# Designing an antibody against a lysine-rich surface of CyaY

A surface that mixes lysines with exposed hydrophobic side chains poses a chemical problem: a binder must cover the nonpolar groups without stranding nearby charges away from water. This was the case at a site on the iron-sulfur cluster assembly protein CyaY from *Buchnera aphidicola*. All structures and binding effects described here were computed by a prediction model, not measured in a laboratory.

Target sequence: MHDIMFHKKIKKTLSTIEEVLNNNNKNIDFDYLLLDNMLEITFSNNKKIILTSQIFLKQLWIATSNQGYHLLYKKRTWICIRSKKTIKKILKKEFFIQTNYLFKLNLLNNI

Starting antibody Fv: VH: QVQLQESGPGLVKPSETLSLTCTVSGSSVEDELWHWVRQPPGKGLEGLGVIYANTAGLYNSALMSRVTISKDNSKSQVSLKMSSLTAADTAVYYCARDNGDDSLDVWGQGTTVTVSS VL: DIQMTQSPSSLSASLGDRVTISCSASQGISKYLNWYQQKPDGTVKLLIYYASNLQSGVPSRFSGSGSGTDYTLTISSLQPEDIATYYCQQTDSFPFTFGGGTKLEIK

The two are predicted to dock like this:
């Protein structure tokens, strides 16, 4: 994947996650900061999820309070190298842990 | 291939506590969402609750005071406890895996529980 | 809680028939709707998720459609192994509630 295409895919991914957050915030209190290559989500318990791009590795990195994930884009989604979990499964888990709410993540099917 | 097998006592008396176990093979219990669903005789399906990781779980509000779902990762098991049983709790009980999009893509074969004096 | 209403409750059809089963929600569910098949022996499998996505390993004669409150499951050509009870389930909001089921039989 060329650097330009990787950057475009990261931007699409982070903006899609922002849309997910906006669609799920009616009864859940959280804040987020979106920058070109980073999305930071802060929950009401002050725990964070940080998503960052790693251009030289062509990877998306996700840091949570408990562990980090290094993802490659393949099969039309981001997949963790070690665990083989998709970005959707990772975020579904983390959002449930931090909020006790089952977020709707279907927008991530088309990234 | 992921397989789920429910096991339980079969017959239980009213007011007692039901304990069911779902044994999982081919998948990590720790990393998946697990549901319990029941079906009373001649009736439809009713979701009881869902658990993920070491959370307290999310339960059907009609039953939440009586139902607890738990995991044992070392035994590859998901368990259901239900207190204060009545005849209305007679049903086939299923465990099921959530695919991460709230869809139950793998089901156990079910275990029949009869609540009778 | 979101109430799900299936119709018909039972249906008799001939082999090769096109079969349609309806499911209605008490409020809009934004296509968060699954279909399950329960065989007479009690085994259950997922057929359709998110209203119209075919689960892996499910024959292409099964399809789903709908939006808002109204959803359908279609079997384009009924086969002997399709004899079952079919359930819809909404997953828009917890608790995820099921329809009452549609029992499908051969004439």
């Amino acid at each position: 994947m060329h650097d330009i295409m990787f950057h475009k895919k990261i931007k699409k991914t982070l903006s899609t996650i922002e849309e997910v957050l906006n669609n799920n915030n009616k009864n859940i209190d959280f804040d987020y900061l979106l920058l070109d290559n980073m999305l930071e989500i802060t929950f009401s318990n002050n725990k964070k999820i940080i998503l960052t791009s790693q251009i030289f590795l062509k990877q998306l990195w996700i840091a949570t309070s408990n562990q980090g994930y290094h993802l490659l884009y393949k099969k039309r989604t981001w997949i963790c190298i070690r665990s083989k979990k998709t970005i959707k499964k990772i975020l579904k888990k983390e959002f449930f842990i931090q909020t006790n709410y089952l977020f709707k993540l279907n927008l991530l099917n088309n990234i | 291939q992921v397989q789920l097998q429910e096991s339980g006592p079969g017959l239980v008396k009213p007011s007692e506590t039901l304990s069911l176990t779902c044994t999982v093979s081919g998948s990590s219990v720790e990393d998946e969402l697990w549901h319990w669903v029941r079906q009373p005789p001649g009736k439809g399906l009713e979701g009881l609750g869902v658990i993920y990781a070491n959370t307290a779980g999310l339960y059907n509000s009609a039953l939440m005071s009586r139902v607890t779902i738990s995991k044992d990762n070392s035994k590859s098991q998901v368990s259901l406890k239900m207190s204060s049983l009545t005849a209305a709790d007679t049903a086939v009980y299923y465990c099921a895996r959530d695919n991460g999009d709230d869809s139950l893509d793998v089901w156990g074969q079910g275990t029949t529980v009869t609540v009778s004096s | 809680d979101i109430q799900m209403t299936q119709s018909p409750s039972s249906l008799s059809a001939s082999l090769g028939d096109r079969v349609t089963i309806s499911c209605s929600a008490s409020q809009g569910i934004s296509k968060y709707l699954n279909w399950y098949q329960q065989k007479p022996d009690g085994t259950v499998k997922l057929l359709i998720y998110y209203a119209s996505n075919l689960q892996s390993g499910v024959p292409s004669r099964f399809s789903g459609s709908g939006s808002g409150t109204d959803y359908t499951l279609t079997i384009s050509s009924l086969q002997p192994e399709d004899i079952a009870t079919y359930y819809c389930q909404q997953t828009d909001s917890f608790p995820f509630t099921f329809g009452g089921g549609t029992k499908l039989e051969i004439k």

The prefixes H: and L: mark the heavy and light chains, and unprefixed residues belong to the target. Numbering is sequential along each chain.

Initially, carboxylates in CDR-H1 and CDR-H3 paired with target lysines, CDR-H2 covered Phe96, Ile97 and Leu102, and the light chain met Leu102 and Lys104. Each step was compared with the best design so far, called the reference.

## 1. H:Leu58 to Gln

Changing H:Leu58 to Gln in CDR-H2 was predicted to be harmful. Leucine had touched Phe96 and Leu102, whereas glutamine reached only Phe96, probably because an amide suited this nonpolar patch poorly. Leucine stayed.

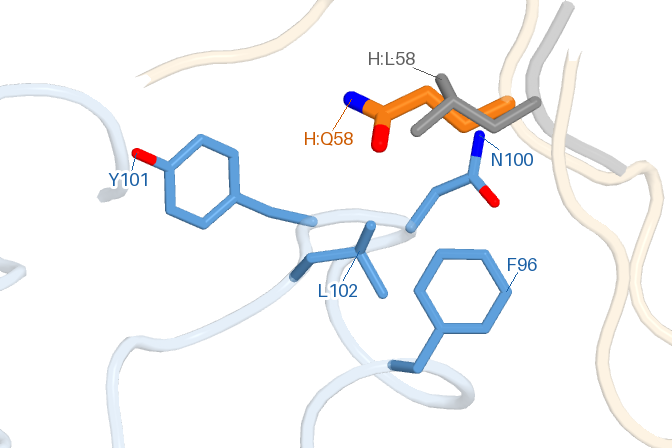
H:Leu58 to Gln near Phe96 and Leu102, with the old side chain gray, the new one orange and target residues blue. Each close-up shows one of several predicted models, with close polar atoms joined by dashes; a bond that most other predictions lack is treated as absent in the text.

## 2. H:Thr55 to Arg

The prediction for H:Thr55 to Arg was neutral, and it was not adopted. Threonine had rested against Phe96 and Ile97, while arginine found no stable partner, suggesting that those CDR-H2 contacts contributed little.

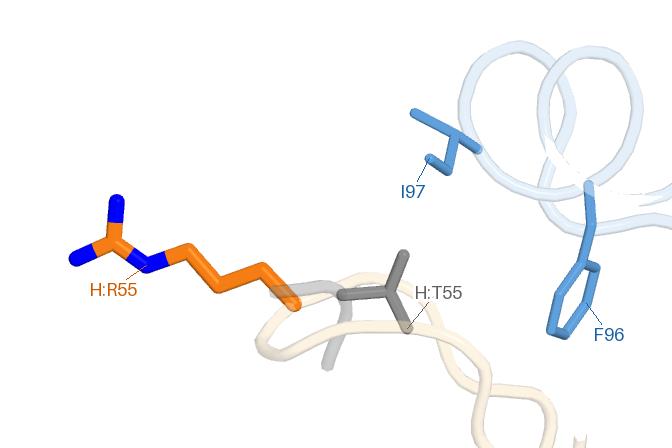
H:Thr55 to Arg beside Phe96 and Ile97.

## 3. H:Glu32 to Asp, H:Tyr52 to Phe and H:Ala53 to Val

Together, H:Glu32 to Asp, H:Tyr52 to Phe and H:Ala53 to Val were predicted to be beneficial, and all entered the reference. The shorter acid preserved the salt bridge to Lys89. Phenylalanine added Lys92 to the ring's contacts with Lys93 and Phe96, and valine reached Ile97 where alanine had only grazed Lys93. H:Thr55 lost Phe96. Better nonpolar coverage may explain the gain, but no change was isolated.

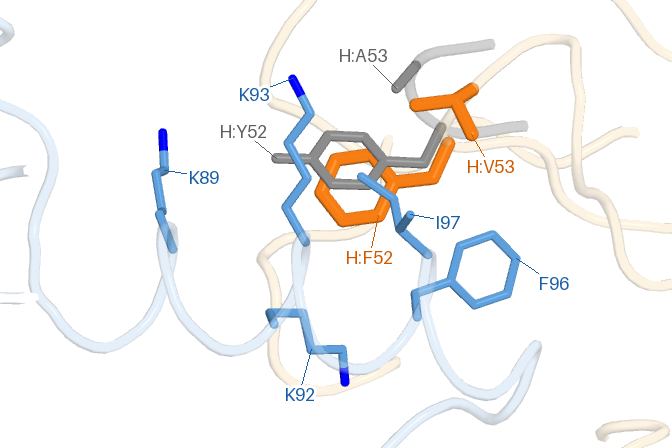
H:Tyr52 to Phe and H:Ala53 to Val with Lys92, Lys93, Phe96 and Ile97.

## 4. H:Gly57 to Leu

H:Gly57 to Leu was predicted to be helpful and was carried forward. Glycine had scarcely reached Phe96 and Asn100, but leucine lay against Phe96 and Leu102, and H:Thr55 regained Phe96. This hydrophobic cover from CDR-H2 apparently outweighed the withdrawal of H:Leu58 and L:Phe96 from the patch.

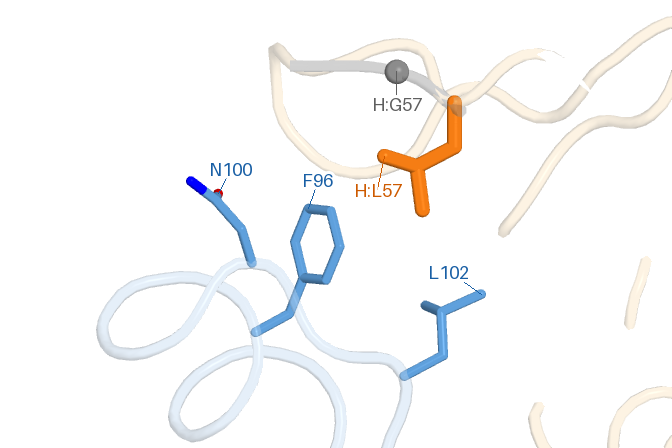
H:Gly57 to Leu near Phe96, Asn100 and Leu102, with the old binder superimposed on the new pose.

## 5. H:Asp31 to Tyr and H:Thr55 to Ser

Combining H:Asp31 to Tyr with H:Thr55 to Ser was predicted to be strongly deleterious, and the pair was rejected. No reliable complex emerged. In the reference, the aspartate had paired with Lys85 and Lys93, and threonine had touched Phe96. Losing the CDR-H1 charge was a plausible cause, although serine may have contributed.

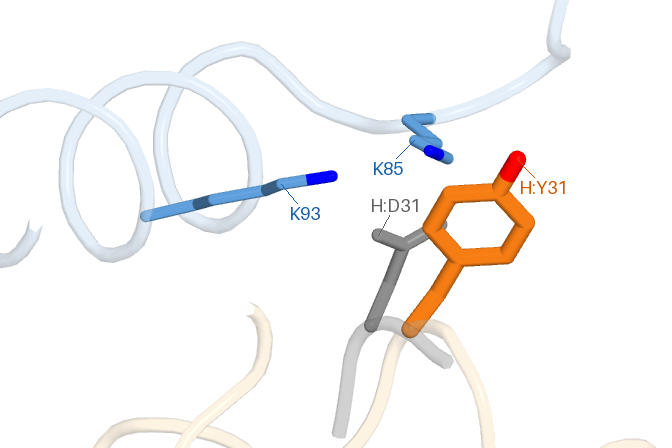
H:Asp31 to Tyr near Lys85 and Lys93, with the variant superimposed on the earlier pose.

## 6. H:Asn99 to Trp and L:Tyr50 to Thr

H:Asn99 to Trp with L:Tyr50 to Thr was predicted to be harmless, leaving the reference unchanged. Tryptophan turned a marginal CDR-H3 contact with Lys89 into a closer one. In CDR-L2, threonine only brushed Asn106, as tyrosine had, while L:Tyr32 gained contact there. The added packing brought no evident advantage.

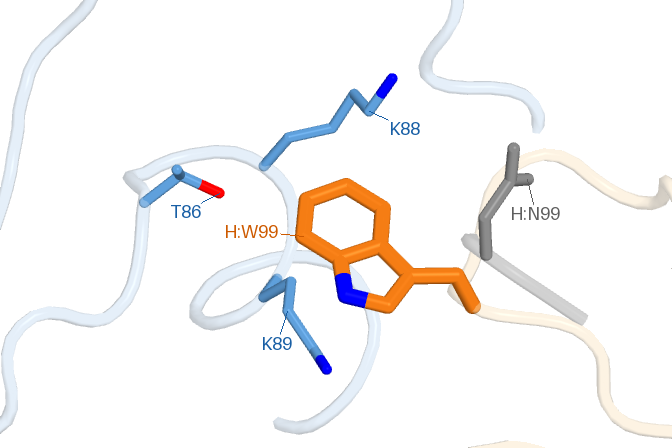
H:Asn99 to Trp beside Thr86, Lys88 and Lys89.

## 7. H:Asp101 to Thr and H:Asp102 to Tyr

A severely harmful effect was predicted for H:Asp101 to Thr with H:Asp102 to Tyr, so both aspartates stayed. They had formed salt bridges with Lys88 and Lys92, respectively, and the variant could not be placed with confidence. CDR-H3 probably needed negative charge to settle among these lysines.

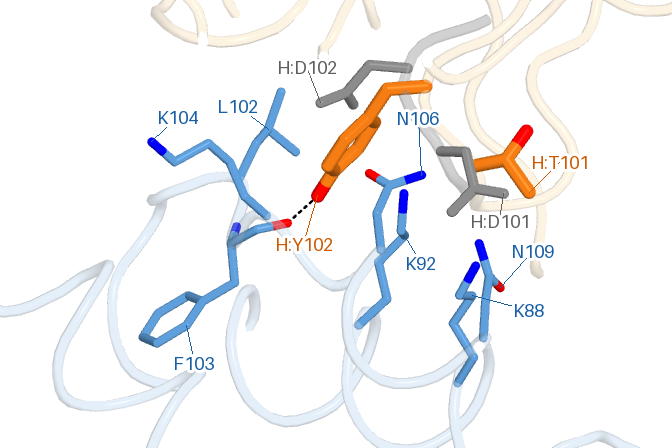
H:Asp101 to Thr and H:Asp102 to Tyr near Lys88, Lys92 and Lys104.

## 8. L:Asp92 to Tyr

In CDR-L3, L:Asp92 to Tyr was predicted to be neutral and was not retained. The hydrogen bond to Lys104 survived, presumably because it used the antibody backbone and needed no particular side chain. L:Tyr32 gained contact with Asn106.

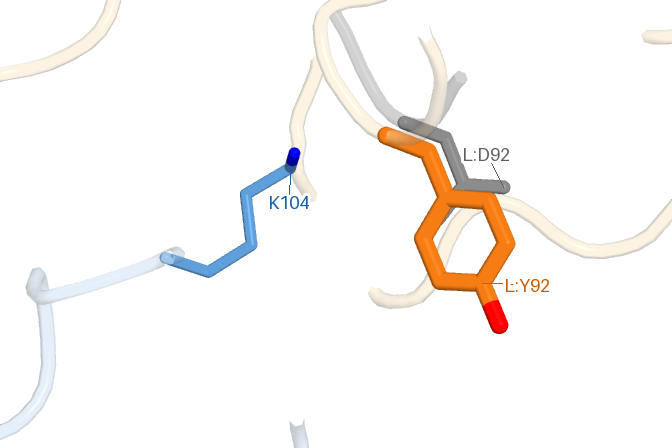
L:Asp92 to Tyr beside Lys104.

## 9. H:Asp101 to Met

On its own, H:Asp101 to Met was predicted to be deleterious and was discarded. Methionine touched Lys88, Leu105 and Asn106, and L:Tyr32 and L:Tyr50 also met Asn106, but the salt bridge to Lys88 was gone. Broader packing apparently could not replace the charge pair.

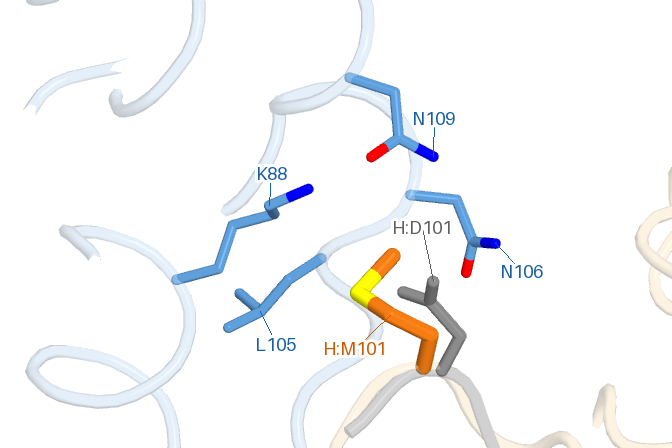
H:Asp101 to Met among Lys88, Leu105 and Asn106.

## 10. H:Leu57 to Val and L:Tyr50 to Phe

The pairing of H:Leu57 to Val and L:Tyr50 to Phe was predicted to be very harmful, and neither was kept. No trustworthy pose was obtained. Valine, shorter and branched nearer the backbone, may have failed to cover Phe96 and Leu102 as leucine had. The tyrosine had only skimmed Asn106, but a role for its hydroxyl could not be excluded.

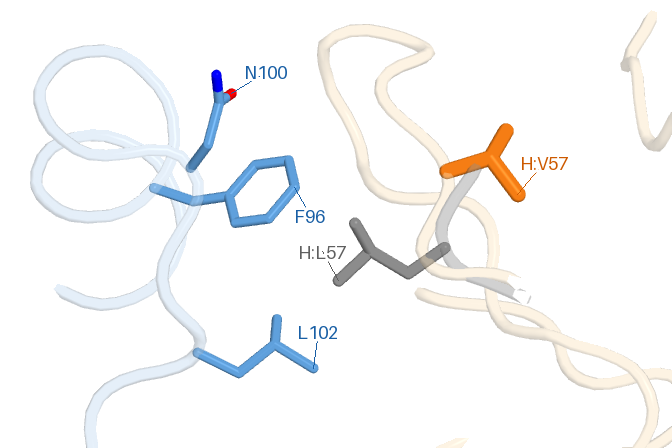
H:Leu57 to Val near Phe96 and Leu102, with the variant overlaid on the earlier pose.

## 11. H:Leu57 to Phe

H:Leu57 to Phe was predicted to be harmless but no improvement, so leucine remained. The ring likewise covered Phe96 and Leu102, suggesting room for a larger hydrophobe. Elsewhere, packing increased around Lys88 and Asn106, while H:Asp31 lost its packing against Lys85 and H:Asp102 its salt bridge to Lys92.

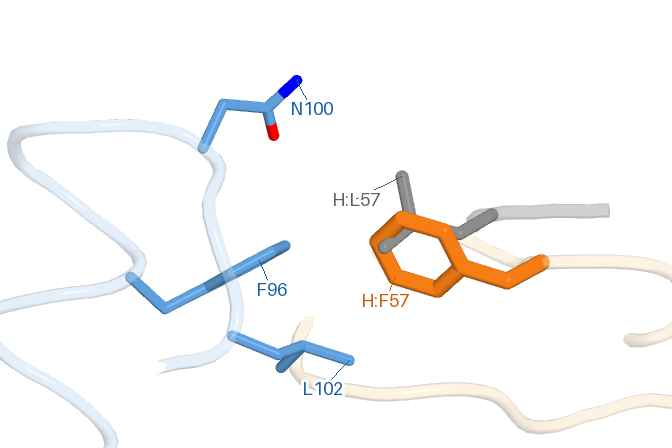
H:Leu57 to Phe with Phe96, Asn100 and Leu102.

## 12. H:Phe52 to Gln

A neutral effect was predicted for H:Phe52 to Gln, and the reference stood. Glutamine held Lys93 and Phe96 but lost Lys92. New contacts may have compensated: H:Leu33 met Phe96, while L:Phe94 and L:Phe96 met Leu102.

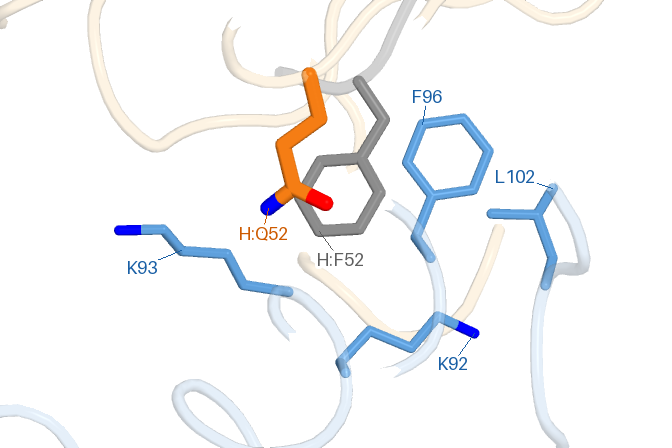
H:Phe52 to Gln near Lys92, Lys93, Phe96 and Leu102.

## 13. H:Thr55 to Arg and H:Asn99 to Asp

H:Thr55 to Arg together with H:Asn99 to Asp was predicted to be beneficial, giving a new reference. Threonine had touched only Phe96. Arginine lay along Phe96 and Ile97 and hydrogen-bonded to their backbone and to Asn100. Such a helix end can offer free carbonyls to a guanidinium group.

Aspartate, like asparagine, hardly reached Lys89, though its charge may have complemented the basic surface. Because arginine had been neutral in step 2, any benefit from it probably depended on the remodelled CDR-H2 or the accompanying acid.

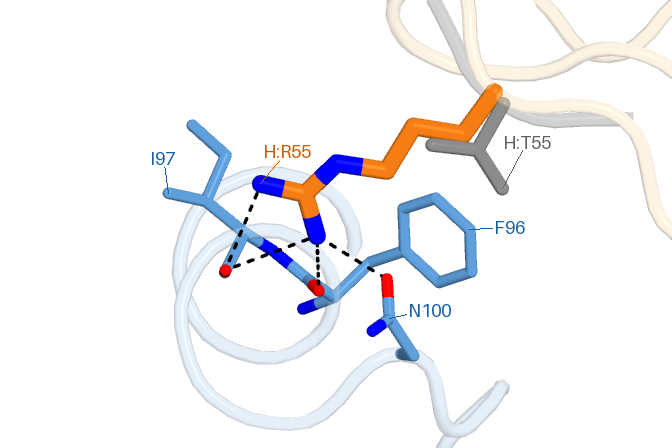
H:Thr55 to Arg with Phe96, Ile97 and Asn100.

## 14. H:Glu30 to Asp, H:Ser103 to Val and L:Phe96 to Trp

Jointly, H:Glu30 to Asp, H:Ser103 to Val and L:Phe96 to Trp were predicted to be neutral and were set aside. Neither heavy-chain position engaged the target consistently before or after, and tryptophan lost only a faint contact with Leu102. A new salt bridge from L:Asp92 to Lys104 brought no net gain.

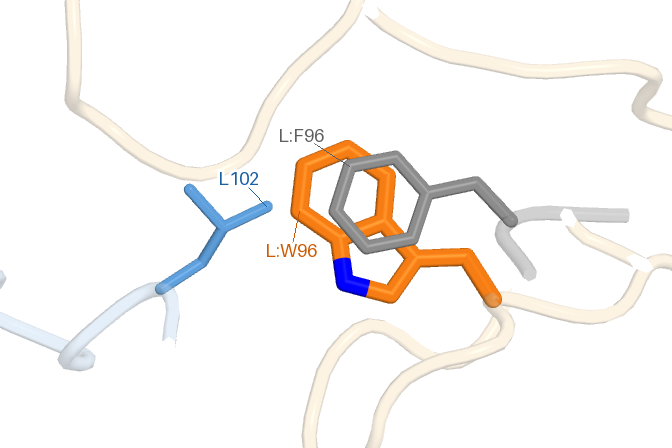
L:Phe96 to Trp near Leu102.

## 15. H:Phe52 to Ile and H:Gly100 to Phe

For H:Phe52 to Ile with H:Gly100 to Phe, the prediction was strongly deleterious, and both were rejected. Isoleucine kept Phe96 and Leu102 but lost Lys92 and Lys93. The new CDR-H3 ring lay against Lys89, Lys92 and Lys93, without glycine's backbone hydrogen bond to Lys92. H:Asp32 switched from Lys89 to Lys85, H:Asp99 paired with Lys89, and H:Val53 left Ile97. These shifts suggested that the added bulk displaced neighbouring loops, although the changes were not separated.

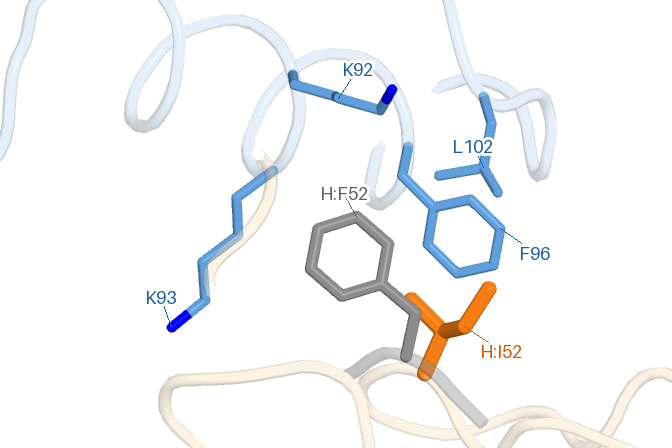
H:Phe52 to Ile among Lys92, Lys93, Phe96 and Leu102.

## 16. H:Val53 to Phe, H:Arg55 to Leu and H:Gly100 to Trp

H:Val53 to Phe, H:Arg55 to Leu and H:Gly100 to Trp were predicted to be very harmful in combination and were dropped. Without a dependable pose, the cause remained uncertain. Leucine could not reproduce arginine's hydrogen bonds, while the large rings may have disrupted valine's fit against Phe96 and Ile97 and glycine's approach to Lys92.

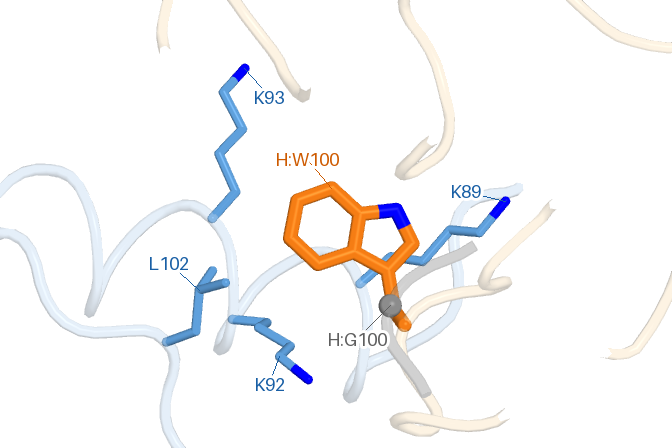
H:Gly100 to Trp near Lys89, Lys92 and Lys93.

## 17. H:Arg55 to Gly, H:Leu57 to Ile and H:Asp99 to Thr

A severely deleterious effect was predicted for H:Arg55 to Gly, H:Leu57 to Ile and H:Asp99 to Thr, so the reference was retained. The variant found no convincing placement. It removed arginine's hydrogen-bonding group, reshaped the side chain covering Phe96 and Leu102, and deleted a charge near Lys89. Any of these could have contributed.

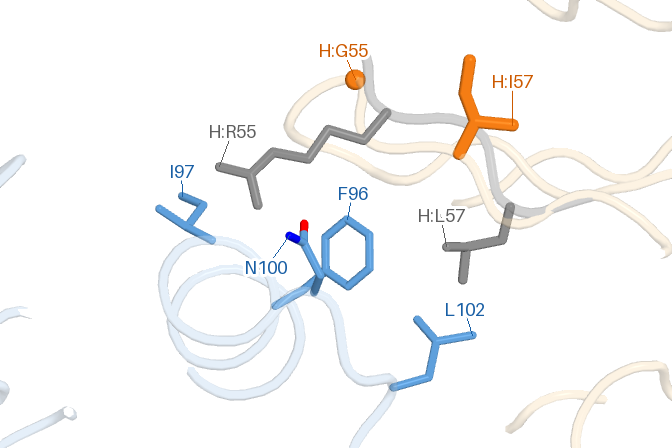
H:Arg55 to Gly and H:Leu57 to Ile near Phe96, Ile97, Asn100 and Leu102, with the variant overlaid on the earlier pose.

## What the predictions favored

The best design arose in step 13. It carried H:Glu32 to Asp, H:Tyr52 to Phe, H:Ala53 to Val, H:Thr55 to Arg, H:Gly57 to Leu and H:Asn99 to Asp. It was predicted to bind far better than the start, with moderate confidence in the modelled interface.

Final design: VH: QVQLQESGPGLVKPSETLSLTCTVSGSSVEDDLWHWVRQPPGKGLEGLGVIFVNRALLYNSALMSRVTISKDNSKSQVSLKMSSLTAADTAVYYCARDDGDDSLDVWGQGTTVTVSS VL: DIQMTQSPSSLSASLGDRVTISCSASQGISKYLNWYQQKPDGTVKLLIYYASNLQSGVPSRFSGSGSGTDYTLTISSLQPEDIATYYCQQTDSFPFTFGGGTKLEIK

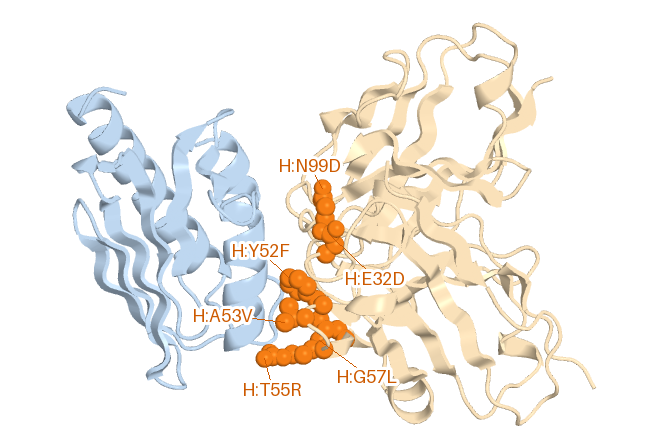
The final complex, with the target pale blue, the binder pale orange and side chains differing from the start as orange spheres.

The predictions favored hydrophobic cover over Phe96, Ile97 and Leu102, supplied by H:Phe52, H:Val53 and H:Leu57. Leucine or phenylalanine served at H:57, while H:52 tolerated glutamine. At the edge of this patch, H:Arg55 supplied hydrogen bonds to the helix end.

They also favored acids facing the lysines: H:Asp31 at Lys93, H:Asp32 at Lys89, H:Asp101 at Lys88, and H:Asp102 at Lys92 and Lys104. Backbone hydrogen bonds joined H:Gly100 to Lys92, and L:Thr91 and L:Asp92 to Lys104.

The clearest thing to avoid was trading a paired acid for hydrophobic contact, as at H:101. Glutamine at H:58 was also unfavorable while that position covered the patch. Aromatic residues at H:100, β-branched residues at H:57 and removal of H:Arg55 all accompanied large predicted losses, although each was tested only alongside other changes.